# A minibinder for a DUF1844 domain

The target is a DUF1844 domain-containing protein from Actinomycetota. Its site is a largely helical surface where a hydrophobic patch lies among charged and polar side chains.

Target sequence: MSDPDPMTDGPTEEEMRAYLESLRSAQPVEIIVQSFGILATASEVKLGREDARVLIDGMAALLDATEDRMPSEITERMRQTVSQLQLAQVQAERDEAAAGADTDTMREQPPPSQPQQQEQQSDAASRLWIPGRD

Starting binder, 91 residues: DEEEEESGEKISMEQLRNAVAQNELLLLLIKYLAKNHPGFDDEIDELEKILKEMEDAVDSVPPSDRDKFFKKLAALRIALRKLLKKIKKAQ

Co-folded model of the target and the binder:
Amino acid sequence: MSDPDPMTDGPTEEEMRAYLESLRSAQPVEIIVQSFGILATASEVKLGREDARVLIDGMAALLDATEDRMPSEITERMRQTVSQLQLAQVQAERDEAAAGADTDTMREQPPPSQPQQQEQQSDAASRLWIPGRD
Amino acid sequence: DEEEEESGEKISMEQLRNAVAQNELLLLLIKYLAKNHPGFDDEIDELEKILKEMEDAVDSVPPSDRDKFFKKLAALRIALRKLLKKIKKAQ
Repeated sequence: MSDPDPMTDGPTEEEMRAYLESLRSAQPVEIIVQSFGILATASEVKLGREDARVLIDGMAALLDATEDRMPSEITERMRQTVSQLQLAQVQAERDEAAAGADTDTMREQPPPSQPQQQEQQSDAASRLWIPGRD
Repeated sequence: DEEEEESGEKISMEQLRNAVAQNELLLLLIKYLAKNHPGFDDEIDELEKILKEMEDAVDSVPPSDRDKFFKKLAALRIALRKLLKKIKKAQ
């Protein structure tokens, strides 16, 4: 559960036994949430790469398989996390495609560069915010 | 050597959003595990209030403040983990 624990000499037999007992006594929701957090953070640092998509898909599958046996408040938040990462991955993939297009050549005229000042939280964000469920 | 964390582009908005999401999940787990331990309600409520304020603010954090905001999220995570340990010991 705590990954930043550097056990340079390795655990004693008593420490290992206590660890295994803690896993035995932990509720599944505790272990699943912690595993989900590792996947979420790894996905975030990998955004734009193909292996990030693998991890995000794994998170969705883990949630789908377990959500009916976990508290709904937790699974709803886990689903929001998956959705956020899916959108971020789509955006990161689009950013990489745009960067590759820039190095190829200048594309057609840029979209009319009339800044409508409201692009920070515009209605366009609400229309395009969640189109890539997949 | 790589501890020059002052480069402002180390912290992306996606890192901030993920840190908020992970703290929210941890808080929800804490609340679930503490259901039968009302002695933790005040501490849970305090941390929940702080986290909600950070959630409301995260998308408005200017780039120059992202490192400071991320450090606050990290401190909150430490507090949440300490609370989780207390709850597990009380069982």

Every structure and outcome here is computed, and none is measured. Each step edits the reference, meaning the best design so far. The starting binder engages the target mainly through helix 1, with Lys88 reaching in from helix 3.

## Helix 1 and its neighbours

Incorporating A21Y/E24D/K88D is predicted to reduce affinity. The binder's Tyr21 rests on target Gln84, which alanine only grazed, and Asp24 keeps the salt bridge to target Arg77. Replacing Lys88, however, turns a salt bridge with target Glu30 into a meeting of like charges, a plausible cause that this step does not isolate.

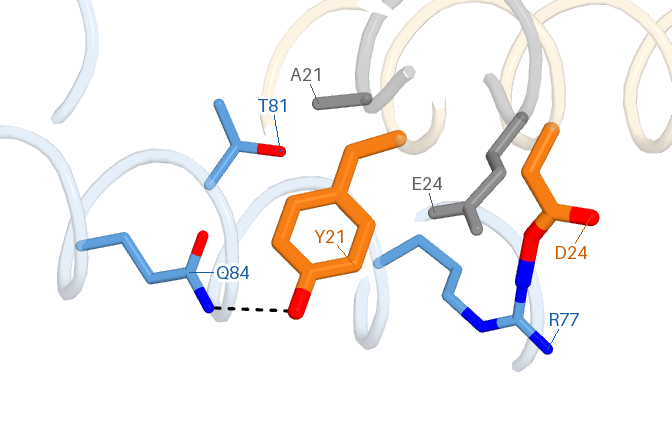
A21Y and E24D beside target Arg77, Thr81 and Gln84, with old side chains gray, new ones orange and target residues blue. Throughout, dashed lines are the polar contacts of just the one model drawn; the text follows the consensus of the predictions, so the two can differ.

Engineered into the reference, Y32L loosens predicted binding. Leucine still lies against target Val29 and Pro71 but cannot make tyrosine's hydrogen bond to Gln27. That bond or the ring's broader surface probably helps, so Tyr32 stays.

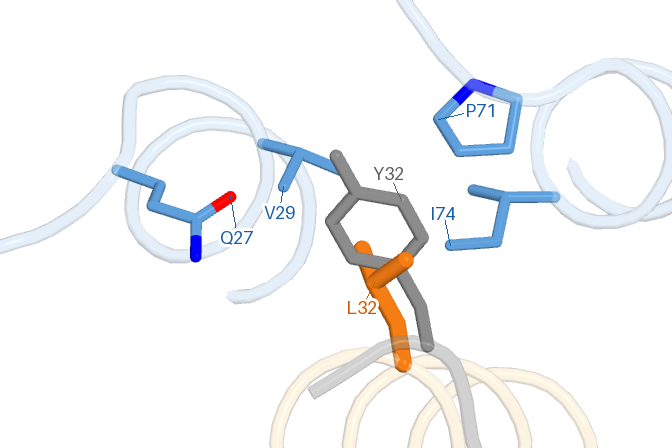
Y32L with target Gln27, Val29, Pro71 and Ile74.

Variant S7I, modelled against the target, shows essentially no change in affinity. Neither side chain makes steady contact from this early turn of helix 1, and serine stays.

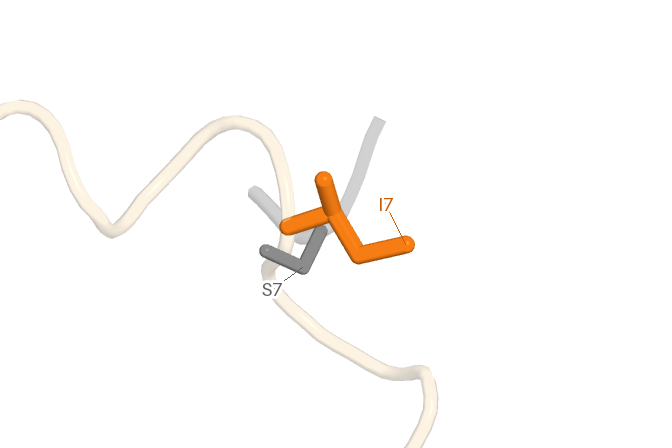
S7I, with no target residue close enough to draw.

Bearing E24I/L29F/E55F/R81I, the binder is predicted to bind far less strongly. Its Ile24 forfeits the salt bridge to target Arg77, and Phe29 trades target Val33 for Ile74. Ile24 and, from helix 2, Phe55 meet Trp129 in the target's tail, while binder Ile81 makes no steady contact. The new hydrophobic contacts apparently fail to repay what is lost at the main site.

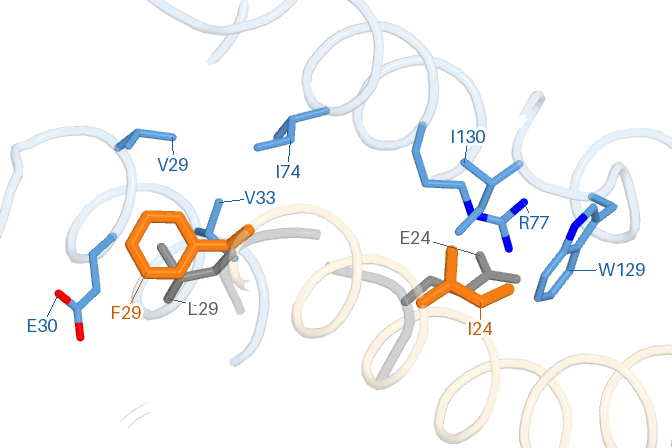
L29F and E24I with target Val29, Glu30, Val33, Ile74, Arg77 and Trp129.

If Q15V/L26I/L84I/K88V is applied, predicted binding goes down sharply. The complex cannot be modelled reliably, so the new contacts are unknown. In the reference, binder Gln15 lies against target Glu44 and Lys88 pairs with target Glu30, while the two leucines hardly take part. Removing those polar partners may be the cost.

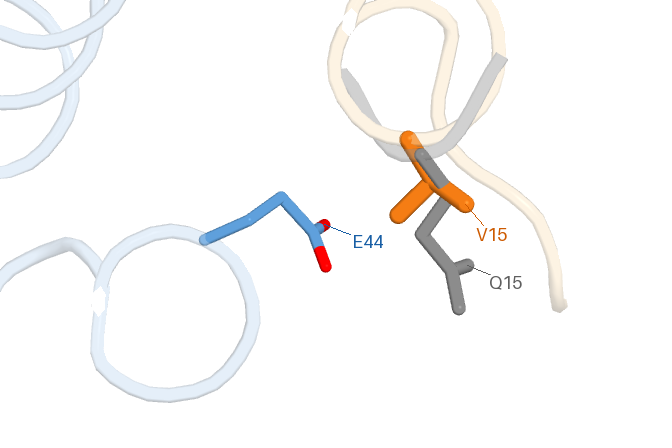
Q15V beside target Glu44, with the variant laid onto the reference pose.

## The hydrophobic patch and the start of helix 1

Following L25I, the complex shows improved binding in the prediction. Isoleucine keeps leucine's contacts with target Phe36, Arg77 and Met78 and adds Val33. As the binder resettles, its Leu29 reaches target Ile74 and its Leu33 meets Glu30, although its Glu14 leaves Leu47. The beta-branched shape seems to fit this patch better, and the variant becomes the reference.

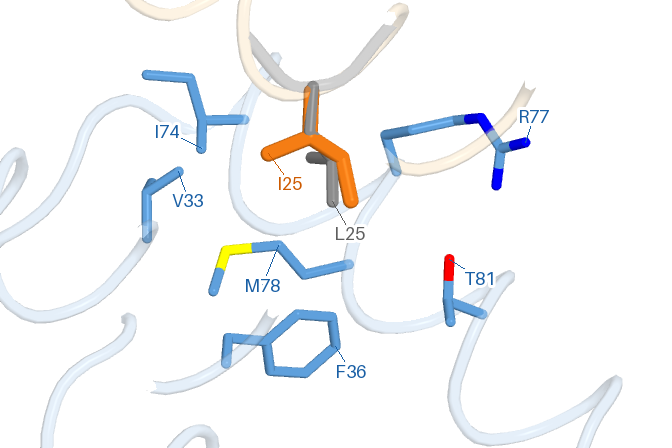
L25I among target Val33, Phe36, Ile74, Arg77, Met78 and Thr81, with the old binder laid onto the new pose.

Incorporating K10R/I11R/Q15K is expected to boost affinity. Binder positions 10 and 11 had no steady partners. Now Arg10 lies along target Gln91 and forms a salt bridge with Asp95, while Arg11 pairs with Glu96 and hydrogen-bonds to the Leu47 backbone. Lys15 keeps the contact with target Glu44, and binder Glu14 regains Leu47. Long cationic side chains plausibly suit this acidic end of the site, and all three edits carry forward.

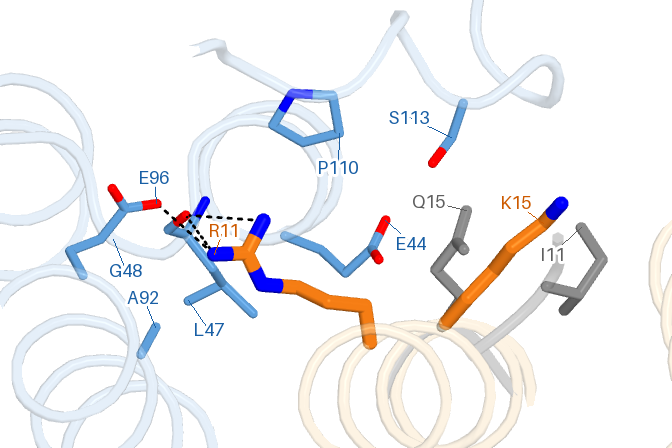
I11R and Q15K near target Glu44, Leu47, Ala92 and Glu96, with the old binder laid onto the new pose.

Engineered into this reference, S7I preserves predicted binding. Binder position 7 now touches target Asp95 with either side chain. A larger hydrophobe presumably has little to offer a carboxylate, and serine remains.

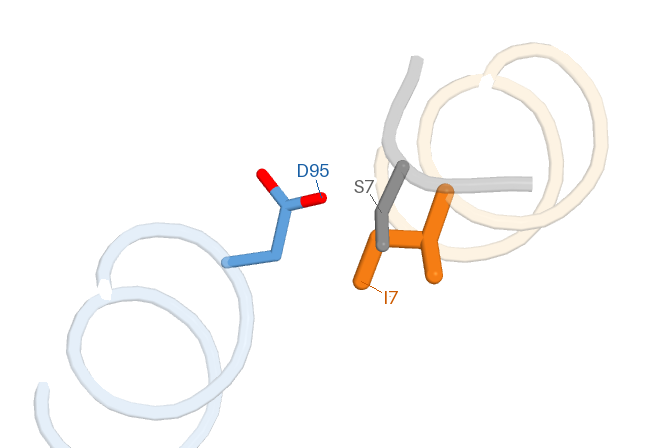
S7I beside target Asp95.

Variant E3M/A21D/F70M shows a computed loss in affinity. Binder Met3 replaces a like-charge approach to target Asp102 with a contact on Ala98. Asp21 and the unedited Glu55 gain salt bridges to target Arg77, while Met70 stays off the interface. These contacts look favorable and do not explain the loss, though binder Glu14 does give up a hydrogen bond to target Gln84.

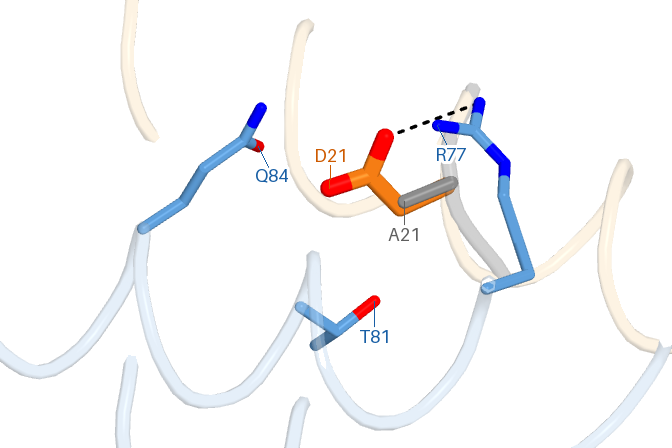
A21D near target Arg77, Thr81 and Gln84.

## The middle of the interface and its rim

Bearing E14T/I25Q/L33N/A79L, the binder is expected to bind much less strongly. Its Gln25 hydrogen-bonds to target Thr81 but loses Val33 and Phe36. Thr14 loses target Gln84, Asn33 slips off Glu30, and Leu79 has no steady partner. A polar amide in the hydrophobic patch is a likely culprit, though the edits cannot be separated.

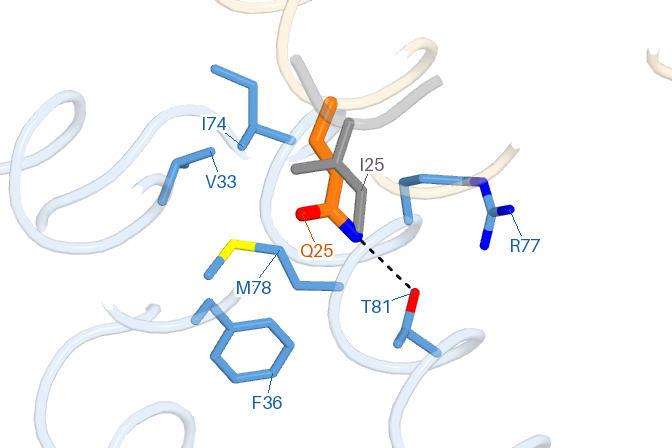
I25Q among target Val33, Phe36, Ile74, Arg77, Met78 and Thr81.

If V58Y is applied, modelled binding stays about flat. Neither side chain at this helix 2 position holds onto the target. The pose adjusts, exchanging some helix 1 contacts for others without net benefit, and valine is kept.

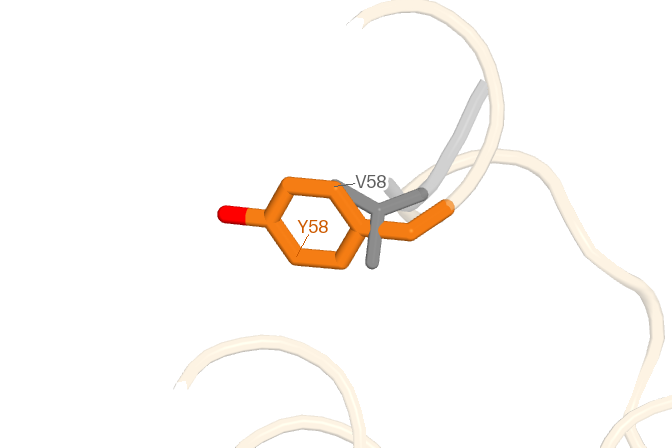
V58Y, with the old binder laid onto the new pose and no target residue close enough to draw.

Following L28V/L33Y/A79E, the complex shows severely impaired binding in the model. The binder's shorter Val28 retains target Glu73 and Ile74 but no longer reaches Arg77. Tyr33 adds a contact with target Gln27 and a hydrogen bond to Glu30, while Glu79 is off the interface. Lost packing on Arg77 may contribute.

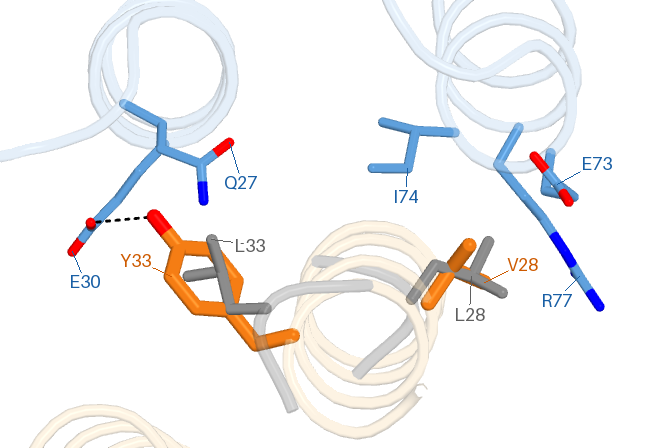
L28V and L33Y with target Gln27, Glu30, Glu73, Ile74 and Arg77.

Incorporating E3M/L33Y/E46H is not expected to alter affinity appreciably, so the reference stands. Binder Met3 again meets target Ala98, Tyr33 again engages Gln27 and Glu30, and His46 makes no steady contact. Since E3M and L33Y are tolerated here, suspicion for their earlier losses shifts toward their companions, A21D/F70M and L28V/A79E.

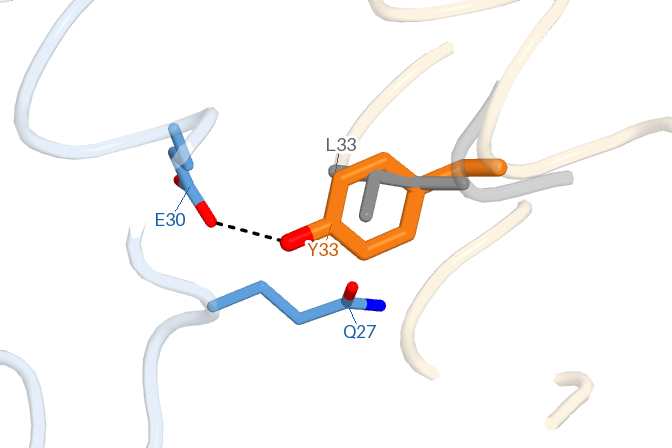
L33Y beside target Gln27 and Glu30.

## Along the Arg77 to Ala88 helix

Engineered into the reference, E14R/Q22T/F70V/R81M loosens predicted binding. Binder Arg14 keeps target Ala88 but loses Leu47 and Gln84, and Thr22 only brushes Ala40, where glutamine packed. Val70 and Met81 add almost no contact. Binder Arg11 also loses its salt bridge to target Glu96, so this end of helix 1 may be less well seated.

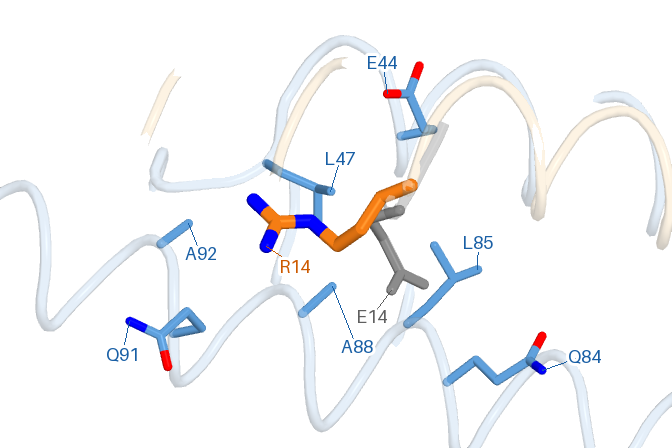
E14R near target Glu44, Leu47, Gln84, Leu85 and Ala88.

Variant I25F/E46A/A75L/R81D is computed to lose affinity. Only binder Phe25 has steady target contacts, keeping Phe36, Arg77 and Met78 but exchanging Val33 for Thr81. Leucine and glutamine also missed Val33, which suggests that shape matters here beyond hydrophobicity. The other edits could still act through the binder's fold or charge.

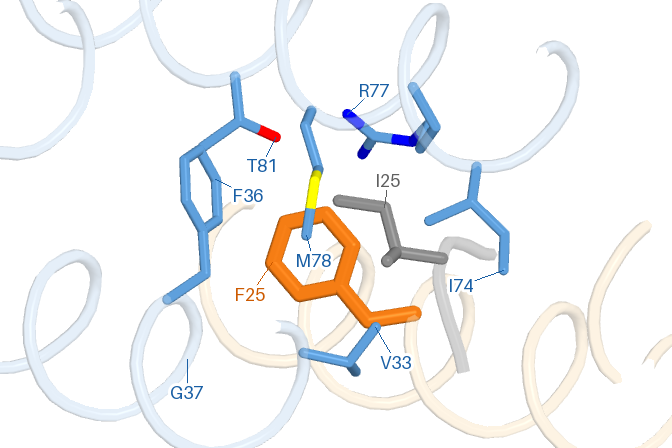
I25F among target Val33, Phe36, Ile74, Arg77, Met78 and Thr81.

Bearing E24D alone, the binder is predicted to bind with about unchanged strength, and the reference stands. Aspartate keeps both the packing and the salt bridge with target Arg77, so either acid appears to serve. This makes A21Y or K88D the likelier source of the first step's loss.

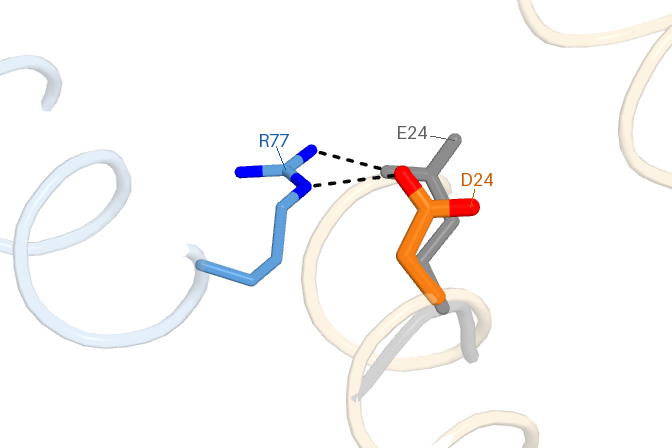
E24D beside target Arg77.

If E14V/R17Q/A21G/E24D is applied, predicted binding goes up, and all four edits are kept. Binder Val14 packs against target Leu47 and Ala88, giving up glutamate's contacts with Gln84. Gln17 and Gly21 only skim the target, as their predecessors did, and Asp24 still pairs with Arg77. A small hydrophobe may suit Leu47 and Ala88 better than a charge, but no new contact explains the gain and Val14 is never tested alone.

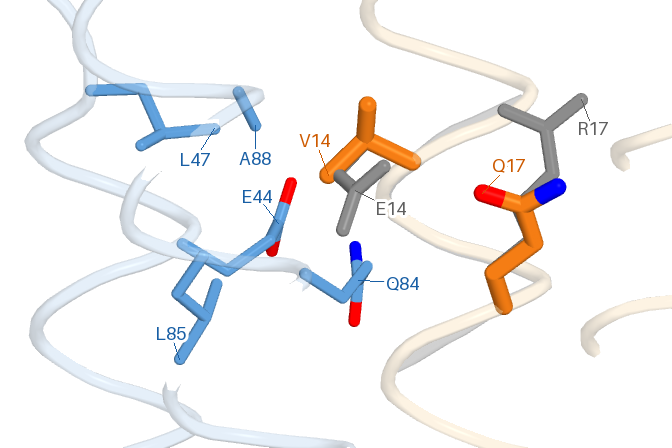
E14V and R17Q near target Glu44, Leu47, Gln84, Leu85 and Ala88.

## What the target wants

The best design carries K10R/I11R/E14V/Q15K/R17Q/A21G/E24D/L25I. It is predicted to bind far better than the start, with a confidently modelled interface.

Final binder: DEEEEESGERRSMVKLQNAVGQNDILLLLIKYLAKNHPGFDDEIDELEKILKEMEDAVDSVPPSDRDKFFKKLAALRIALRKLLKKIKKAQ

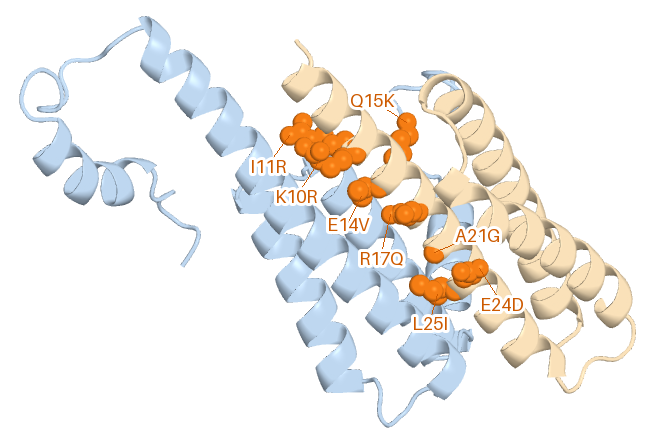
The whole final complex, with the target pale blue, the binder pale orange and side chains that differ from the start as orange spheres.

The predictions favor one long helix with a hydrophobic center. Binder Ile25 is the best-supported choice, fitting against target Val33, Phe36, Arg77 and Met78. Leu28 and Leu29 extend that surface over target Ile74, and Tyr32 covers Val29 and Pro71, doing better than leucine although the final model lacks its hydrogen bond to Gln27.

Around that center they favor complementary charge: an acid at binder position 24 for target Arg77, Lys88 for Glu30, and arginines at 10 and 11 for Asp95 and Glu96. Binder Lys15 and Asn18 lie against target Glu44, Gln22 against Ala40, and Val14 against Leu47 and Ala88, with a small residue at 21. Most of these preferences rest on combined edits.

The same evidence argues against a polar or aromatic residue at binder position 25, shortening Leu28, and removing the charge at 24 or 88. Extra bulk at 7 or 58 brings no predicted benefit, and new contacts at the rim do not appear to make up for a disturbed center.